# Redesigning a minibinder for Leucine-rich repeat-containing protein 73-like

The target is Leucine-rich repeat-containing protein 73-like, from Hydroidolina.

Target sequence: MLGSVQILGEDVGDIDVRDMCDSLRANSIRLLSLRGCRMKDYNFKKLMESLKVNSSLAHLNLNLGLISTKERALCLADGLKGNTSINTLTLHGNPLGDEGLTILVNAIENHHQLQTLDVGDCQLGDQAVSSLCSLLKYKSNEINLLELTLTGNRRVTQIGWASLAMAIAHGSRLQKLYLDYNDIGDFGAGLFAVALSSSPYLKYIDFEGCEISDAGAEMLCDSLECHNNTLLELNLQGNKIKEEILNEIKECLLENNNAKKFK

Starting binder: RRRRSGPKRFPPSMIMMEANGKRLYLPFRSDDLQQVLRQAAEIVSIFEAAGVIEGLAEIRFELYRNGRLVAVLTVDELRRRAA

Predicted starting complex, target first:
Amino acid sequence: MLGSVQILGEDVGDIDVRDMCDSLRANSIRLLSLRGCRMKDYNFKKLMESLKVNSSLAHLNLNLGLISTKERALCLADGLKGNTSINTLTLHGNPLGDEGLTILVNAIENHHQLQTLDVGDCQLGDQAVSSLCSLLKYKSNEINLLELTLTGNRRVTQIGWASLAMAIAHGSRLQKLYLDYNDIGDFGAGLFAVALSSSPYLKYIDFEGCEISDAGAEMLCDSLECHNNTLLELNLQGNKIKEEILNEIKECLLENNNAKKFK
Amino acid sequence: RRRRSGPKRFPPSMIMMEANGKRLYLPFRSDDLQQVLRQAAEIVSIFEAAGVIEGLAEIRFELYRNGRLVAVLTVDELRRRAA
């Protein structure tokens, strides 16, 4: 019954935007994907306003450049605040910055359906990550993120990673965390090793390409051997880590996986 | 051979920090106590700088050697030992 609209890399004109807005108002689509698309400001505003009256859309993908200004972030935020249906929001490759992300966090903090947020490559710094941490506190009748993607936000420092690690340790229900291609380093790996010691829900972490060496991997391994029995997968590809340490980590994760199957 | 849930292994030195109502474990693979203390102090300092620790002066640190509690420290005592 419900349809999908997927457009890649095009100039989206008045007729197409009108048709999308009509479909949103008619509650006839489940997925809207506008990856790498361009449109005039007034059309973007119309499209975002249509989200307020829509109750059918589950997946919204605005990757690669649509949210190019603060004004567009405000338009998206306004549409999201009125929406009650979106489960998955992907915004990869938009120049949100700390301000744009804070605008969005304020709009979605009470969204009951949103579970998956991708803000990879969004020029986020420590203040944006601190804002995101408010979304990770579990409270009934508020947002409950299960998956967060922060791929390639290289402005984030150890300060931001420490904020995220502490939020994960303090009751976050997050299950999947993608931190690939950030400057995590060994110290940052240690911060997440500490978080894992008190994190029963996190199942998957992506640390691909995060400049983690043996020292960081050893701290992660120690946390898995001693304190965490719930993590199921840890991606350490693209880091310079001895195979021996990687094998120890794989063994811990295998044991966690086997224990879950028989509980 | 039946395997139990997760290996039970303690690092040679370990520090537990009780902060914001949670016990957080700082496991390290070093038998050099001075290095473990310095690493723990650095981690605590970054959490402090991030503004995510409430009441730092009131936080309890437990130092373990080979699974045994050997000291309970304040943040000032941890930092002095790490110096």

Every structure and binding effect described here is a computational prediction, not a measurement.

## p.Met17Phe/p.Val72Thr

Q: Does p.Met17Phe/p.Val72Thr in the binder improve predicted binding?

A: Yes, and this mutant becomes the template for further replacements. Neither strand position holds a steady contact with the target, before or after. Elsewhere, binder Pro27 gains contact with target Cys226 and binder Ile43 with target Gly190, while binder Arg29 loses target Cys221 and Glu225. The benefit may be indirect, and neither replacement can be credited alone.

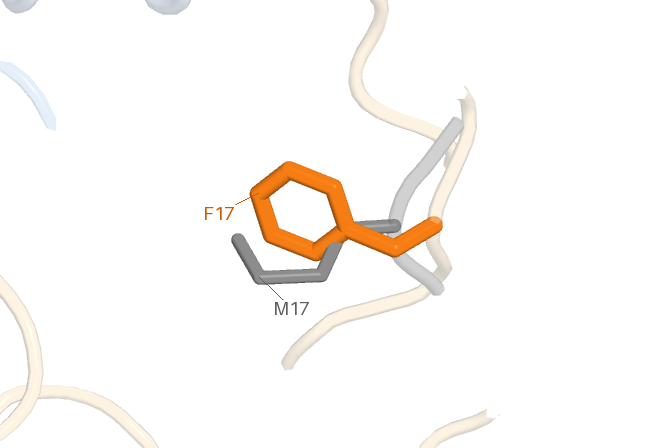
The p.Met17Phe site, old side chain gray and new orange, with no target residue (blue in other close-ups) near enough to draw. In every panel, a dashed line is a polar contact in that particular model; a bond that most other predictions lack is treated as absent in the text.

## p.Ala50Leu

Q: Relative to the template, is p.Ala50Leu modelled as a tighter or a looser binder?

A: Much looser. Binder Ala50, on the first helix, rests against target Ile159. Leucine may be too large for that spot, but the mutant cannot be reliably placed on the target, so there are no new contacts to check.

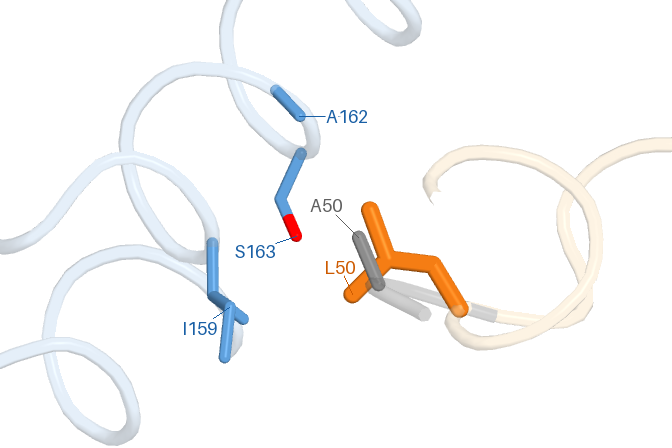
The p.Ala50Leu replacement beside target Ile159, Ala162 and Ser163.

## p.Arg29Gln/p.Phe47Ile

Q: Should I expect p.Arg29Gln/p.Phe47Ile to boost binding?

A: No, expect a steep decline. In a binder loop, Gln29 hydrogen-bonds to target Asp222 but lacks the charge for arginine's salt bridges to Asp222 and Glu248. On the binder's first helix, Ile47 keeps target Met166 and Leu191 but misses Ala162 and Val194, which the phenylalanine reaches. Either loss, or both, could be responsible.

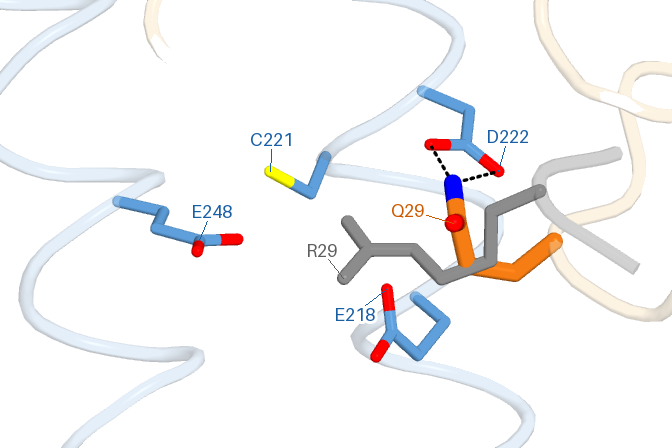
The p.Arg29Gln replacement with target Glu218, Cys221, Asp222 and Glu248.

## p.Pro27Ser

Q: Is p.Pro27Ser likely to harm predicted binding?

A: No, it is likely beneficial, and Ser27 joins the template. Binder Pro27, in the second strand, lies against target Asp222, Cys226 and His227. Serine stays against the first two and hydrogen-bonds to His227. Proline's side chain has no polar group to offer, so this bond plausibly explains the gain.

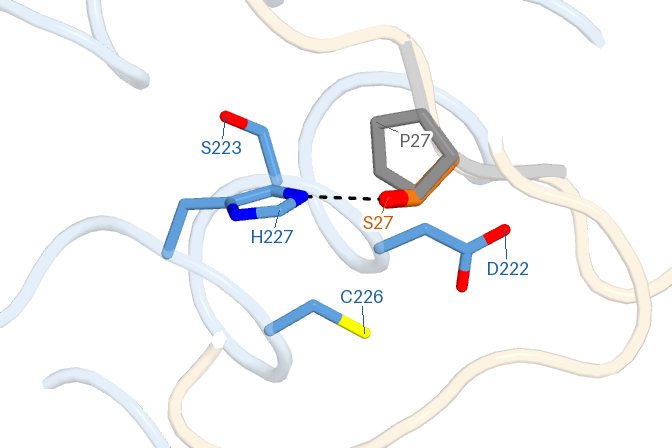
The p.Pro27Ser replacement among target Asp222, Ser223, Cys226 and His227.

## p.Ser27Ile

Q: Does p.Ser27Ile improve predicted binding?

A: No, it makes predicted binding worse, and serine stays. Isoleucine touches the same target residues but gives up the hydrogen bond to His227, which also loses contact with binder Met14. New hydrogen bonds from binder Lys8 and Arg23 do not compensate, suggesting that a small polar group suits position 27 better than hydrophobic bulk.

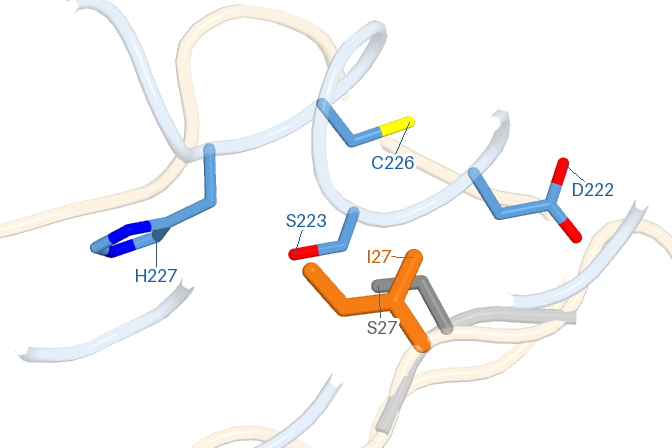
The p.Ser27Ile replacement among target Asp222, Ser223, Cys226 and His227.

## p.Pro7Met

Q: Is p.Pro7Met modelled as a tighter or a looser binder than the template?

A: Neither; predicted affinity is about the same, and the template is unchanged. Binder Pro7, in the N-terminal loop, touches target His227, whereas methionine finds no lasting partner. That contact appears dispensable.

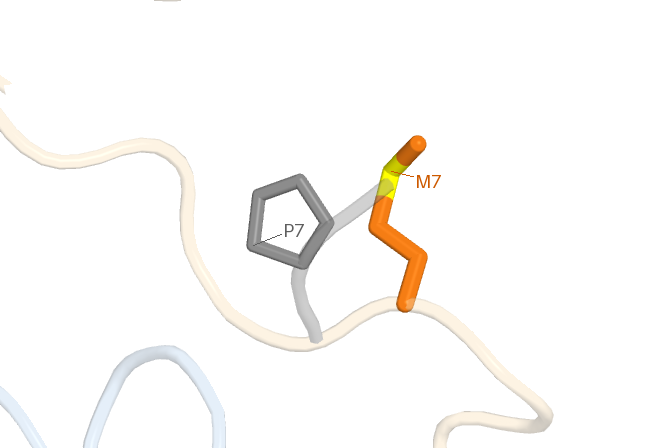
The p.Pro7Met site, with the old binder overlaid on the new pose and no target residue near enough to draw.

## p.Ile46Met

Q: Should I expect p.Ile46Met to boost binding?

A: No, expect little change. Binder Ile46, on the first helix, meets target Gln158, Phe187 and Leu191. Flexible methionine keeps these and reaches Ile159 too. Either hydrophobic side chain seems to cover the patch adequately, and the template retains isoleucine.

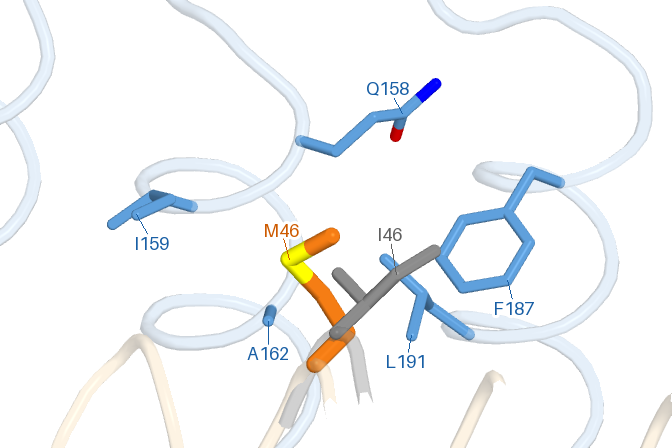
The p.Ile46Met replacement with target Gln158, Ile159, Ala162, Phe187 and Leu191.

## p.Asn20Ser/p.Ile43Trp

Q: Is p.Asn20Ser/p.Ile43Trp likely to harm predicted binding?

A: Yes, it is likely very harmful. Binder loop residue 20 still touches target His170 but loses its backbone hydrogen bond there. On the binder helix, Trp43 adds target Phe187 and Val194 to isoleucine's partners, Gly190 and Met219. However, binder Ser27 parts from target Asp222 and Cys226, and binder Ile46 from target Leu191. The large ring may wedge the surfaces apart, though its effect cannot be separated from serine's.

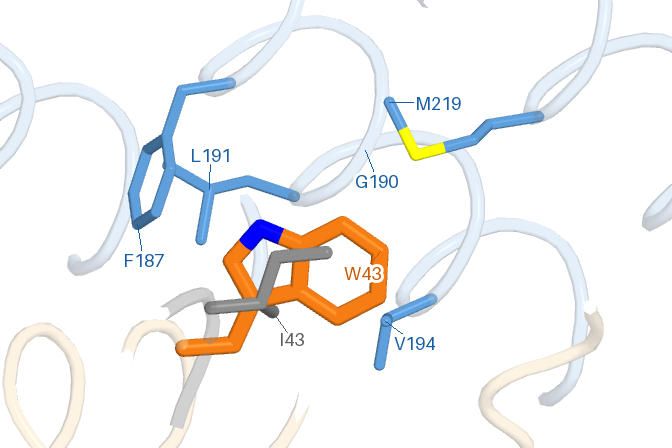
The p.Ile43Trp replacement with target Phe187, Gly190, Leu191, Val194 and Met219.

## p.Ala50Tyr

Q: Does p.Ala50Tyr improve predicted binding?

A: No, it makes predicted binding far worse. For all its size, tyrosine contacts only target Ile159, as alanine does. Binder Ile53 picks up target Met166, while binder Ser27 loses target Asp222. Together with the leucine result, this suggests little spare room at position 50.

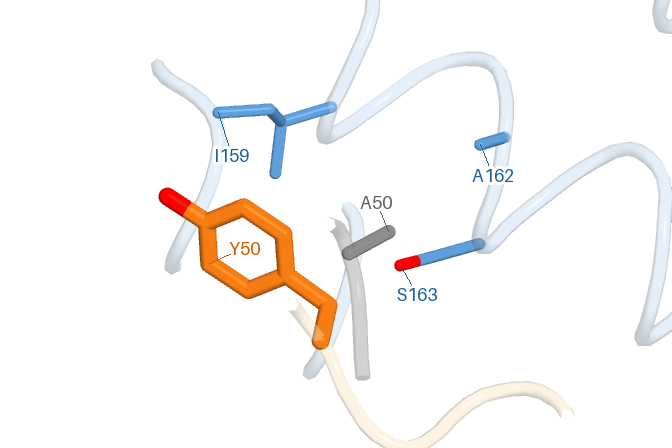
The p.Ala50Tyr replacement beside target Ile159, Ala162 and Ser163.

## p.Lys8Thr/p.Phe28Trp

Q: Is p.Lys8Thr/p.Phe28Trp predicted to bind more tightly or more loosely than the template?

A: Neither; computed affinity roughly matches, so the template stands. Binder Lys8 hydrogen-bonds to the target backbone at Leu224, Cys226 and Asn228 and touches His227, and threonine keeps none of this. In the binder's second strand, Phe28 rests on target Met219, while tryptophan only grazes Met219 and Asp222. The lysine's contacts may matter less than they appear to, perhaps because its loop is mobile.

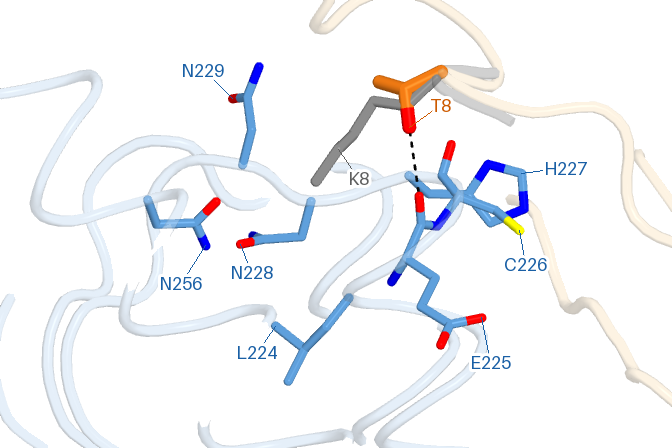
The p.Lys8Thr replacement with target Leu224 through Asn229, and Asn256.

## p.Phe17Tyr

Q: Should I expect p.Phe17Tyr to boost binding?

A: No, expect a large decline. Binder Phe17, in the first strand, merely brushes target Val194, and tyrosine has no stable target contact. Binder Glu18 gains a hydrogen bond to target His170 as binder Asn20 loses its own, and binder Pro11 and Met14 leave target Cys226 and His227. The added hydroxyl may disturb the binder's internal packing and displace these neighbours.

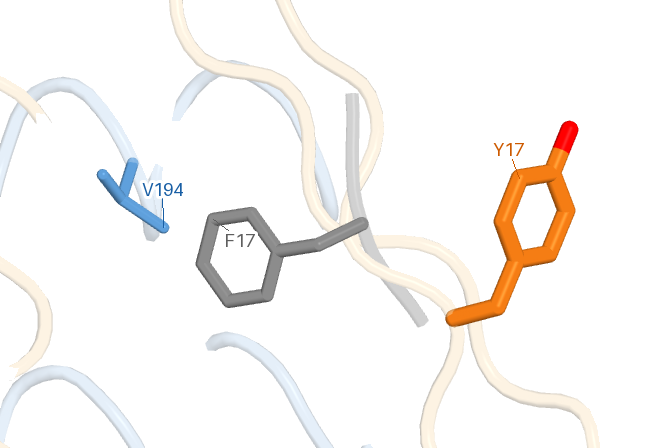
The p.Phe17Tyr replacement near target Val194.

## p.Ile46Met/p.Ala50Val

Q: Is p.Ile46Met/p.Ala50Val likely to harm predicted binding?

A: Yes, it is likely harmful. Binder Met46 trades target Leu191 for Ile159 and Ala162, and binder Val50 touches target Ala162 as well as Ile159. Binder Val52 loses target Ser163, and binder Asn20 its hydrogen bond to target His170. Since p.Ile46Met alone is predicted to be neutral, crowding by the branched valine is the likelier cause.

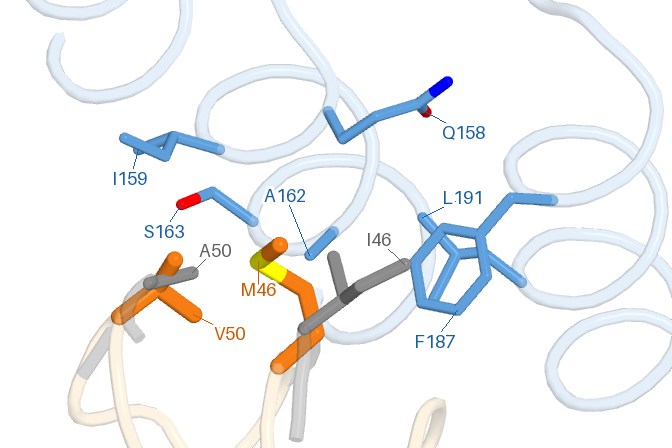
The p.Ile46Met/p.Ala50Val replacements with target Gln158, Ile159, Ala162, Ser163, Phe187 and Leu191.

## p.Met14Leu/p.Lys22Ile

Q: Does p.Met14Leu/p.Lys22Ile improve predicted binding?

A: No, it's roughly neutral, and neither replacement is kept. In the binder's first strand, Leu14 only skims target His227, where methionine makes fuller contact. In the second, Ile22 lies against target His170 just as lysine does, so that contact probably needs no positive charge.

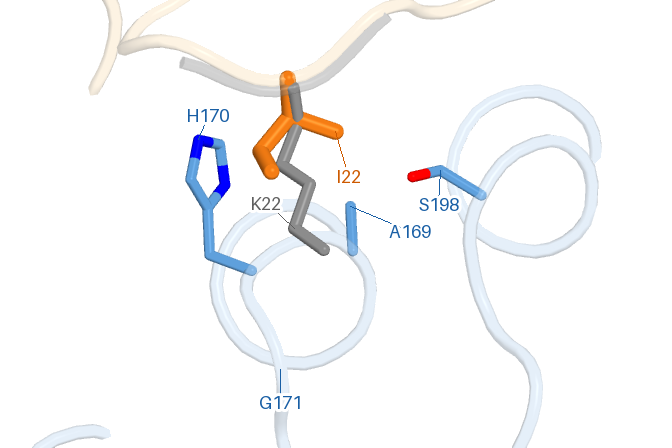
The p.Lys22Ile replacement with target Ala169, His170, Gly171 and Ser198.

## p.Lys8Asn/p.Gln39Met

Q: Relative to the template, is p.Lys8Asn/p.Gln39Met modelled as tighter or looser?

A: Neither; predicted affinity is similar, and the template stays. Binder Asn8 drops the lysine's contacts, but binder Arg3 steps in, hydrogen-bonding to the target backbone at Leu224 and Cys252. On the binder helix, Met39 settles against target Phe187 and Met219, which glutamine scarcely reaches. The gains and losses may cancel, or all may be minor.

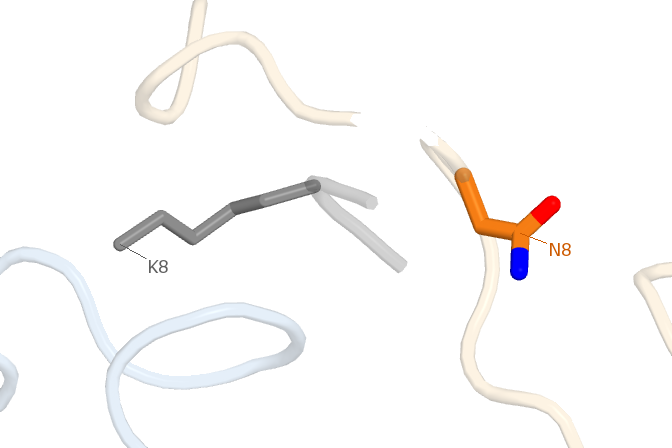
The p.Lys8Asn site, with the old binder overlaid on the new pose and no target residue near enough to draw.

## p.Phe17Lys/p.Phe28Glu

Q: Should I expect p.Phe17Lys/p.Phe28Glu to boost binding?

A: No, expect a sharp decline. Binder Lys17 loses the light touch on target Val194, binder Glu28 remains against target Met219, and the binder shifts position. Its Arg9 gains salt bridges to target Asp222 and Glu248, but its Pro11, Met14 and Asn20 lose the same interactions as in p.Phe17Tyr. That echo implicates polarity at position 17, though a charge beside hydrophobic Met219 may also hurt.

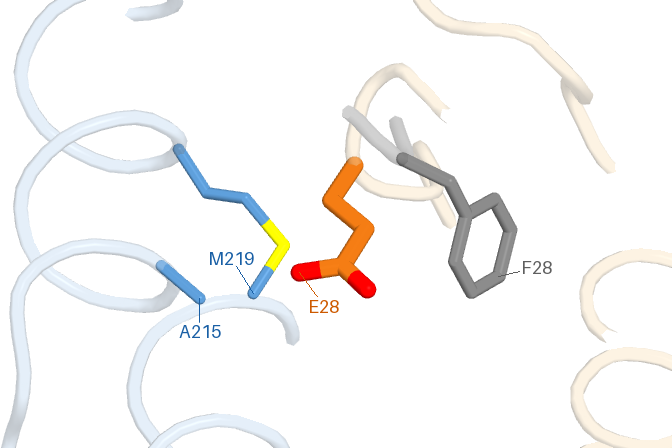
The p.Phe28Glu replacement near target Ala215 and Met219, with the old binder overlaid on the new pose.

## p.Pro7Val/p.Ile46Val

Q: Is p.Pro7Val/p.Ile46Val likely to harm predicted binding?

A: No, it is likely neutral, and it is not carried forward. Binder Val7 has only a glancing contact with target Cys226 and with proline's partner, His227. The shorter binder Val46 keeps target Gln158 and Phe187 but loses Leu191, while binder Ile43 gains target Phe187. Position 46 again seems to tolerate a different hydrophobic shape.

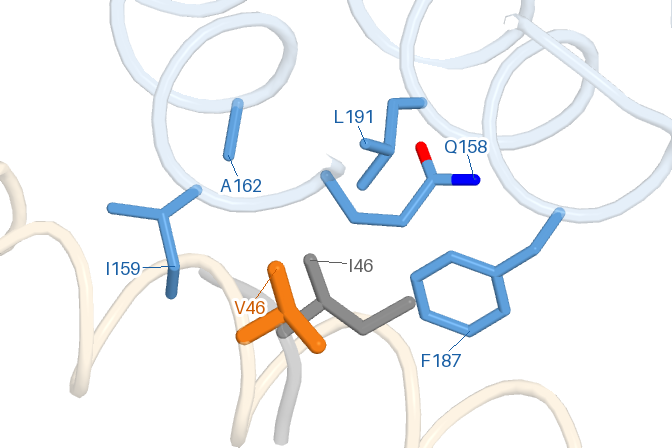
The p.Ile46Val replacement with target Gln158, Ile159, Ala162, Phe187 and Leu191.

## p.Pro7Phe/p.Gln39Ile

Q: Does p.Pro7Phe/p.Gln39Ile improve predicted binding?

A: No, it's roughly neutral and leaves the template unchanged. Binder Phe7 gives up proline's contact with target His227, while binder Ile39 meets target Met219 more fully than glutamine does. As in earlier mutants, neither position appears decisive.

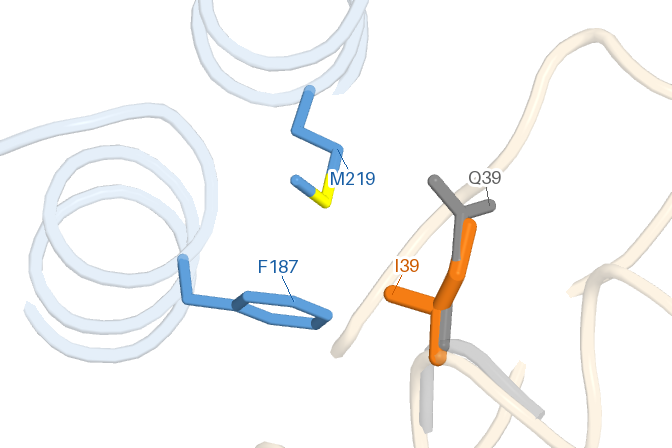
The p.Gln39Ile replacement near target Phe187 and Met219.

## The final design: p.Met17Phe/p.Pro27Ser/p.Val72Thr

The best design overall carries these three replacements. It is predicted to bind far better than the starting binder, with a confidently modelled interface.

Final binder: RRRRSGPKRFPPSMIMFEANGKRLYLSFRSDDLQQVLRQAAEIVSIFEAAGVIEGLAEIRFELYRNGRLVATLTVDELRRRAA

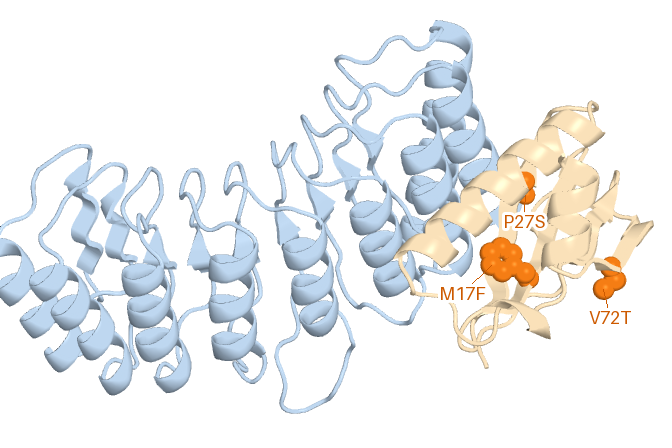
The final complex, with the target pale blue, the binder pale orange and side chains that differ from the start as orange spheres.

## What this target wants from a binder

The predictions favor a close hydrophobic fit over the target's helices. Binder Leu24, Leu26, Ile43, Ile46 and Phe47 cover the surface around target Met166, Phe187, Leu191 and Val194. Binder position 46 accepts isoleucine, methionine or valine, whereas position 50 does best with small alanine. Keeping binder Ile43 and Phe47 is prudent, although each is replaced only in a double mutant.

Around that patch, they favor polar partners: binder Ser27 hydrogen-bonding to target His227 and, on less direct evidence, binder Arg29 pairing with target Asp222 and Glu248, and the backbone of binder Asn20 bonding to target His170. Binder Phe17 seems to support the interface indirectly through its nonpolar ring. Binder positions 7, 8, 14, 22 and 39 tolerate the replacements tried.

In the binder, the predictions argue against bulk at position 50, polar groups at 17, isoleucine at 27 and possibly tryptophan at 43. A side chain that touches more of the target is no bargain if it pulls the rest of the interface out of place.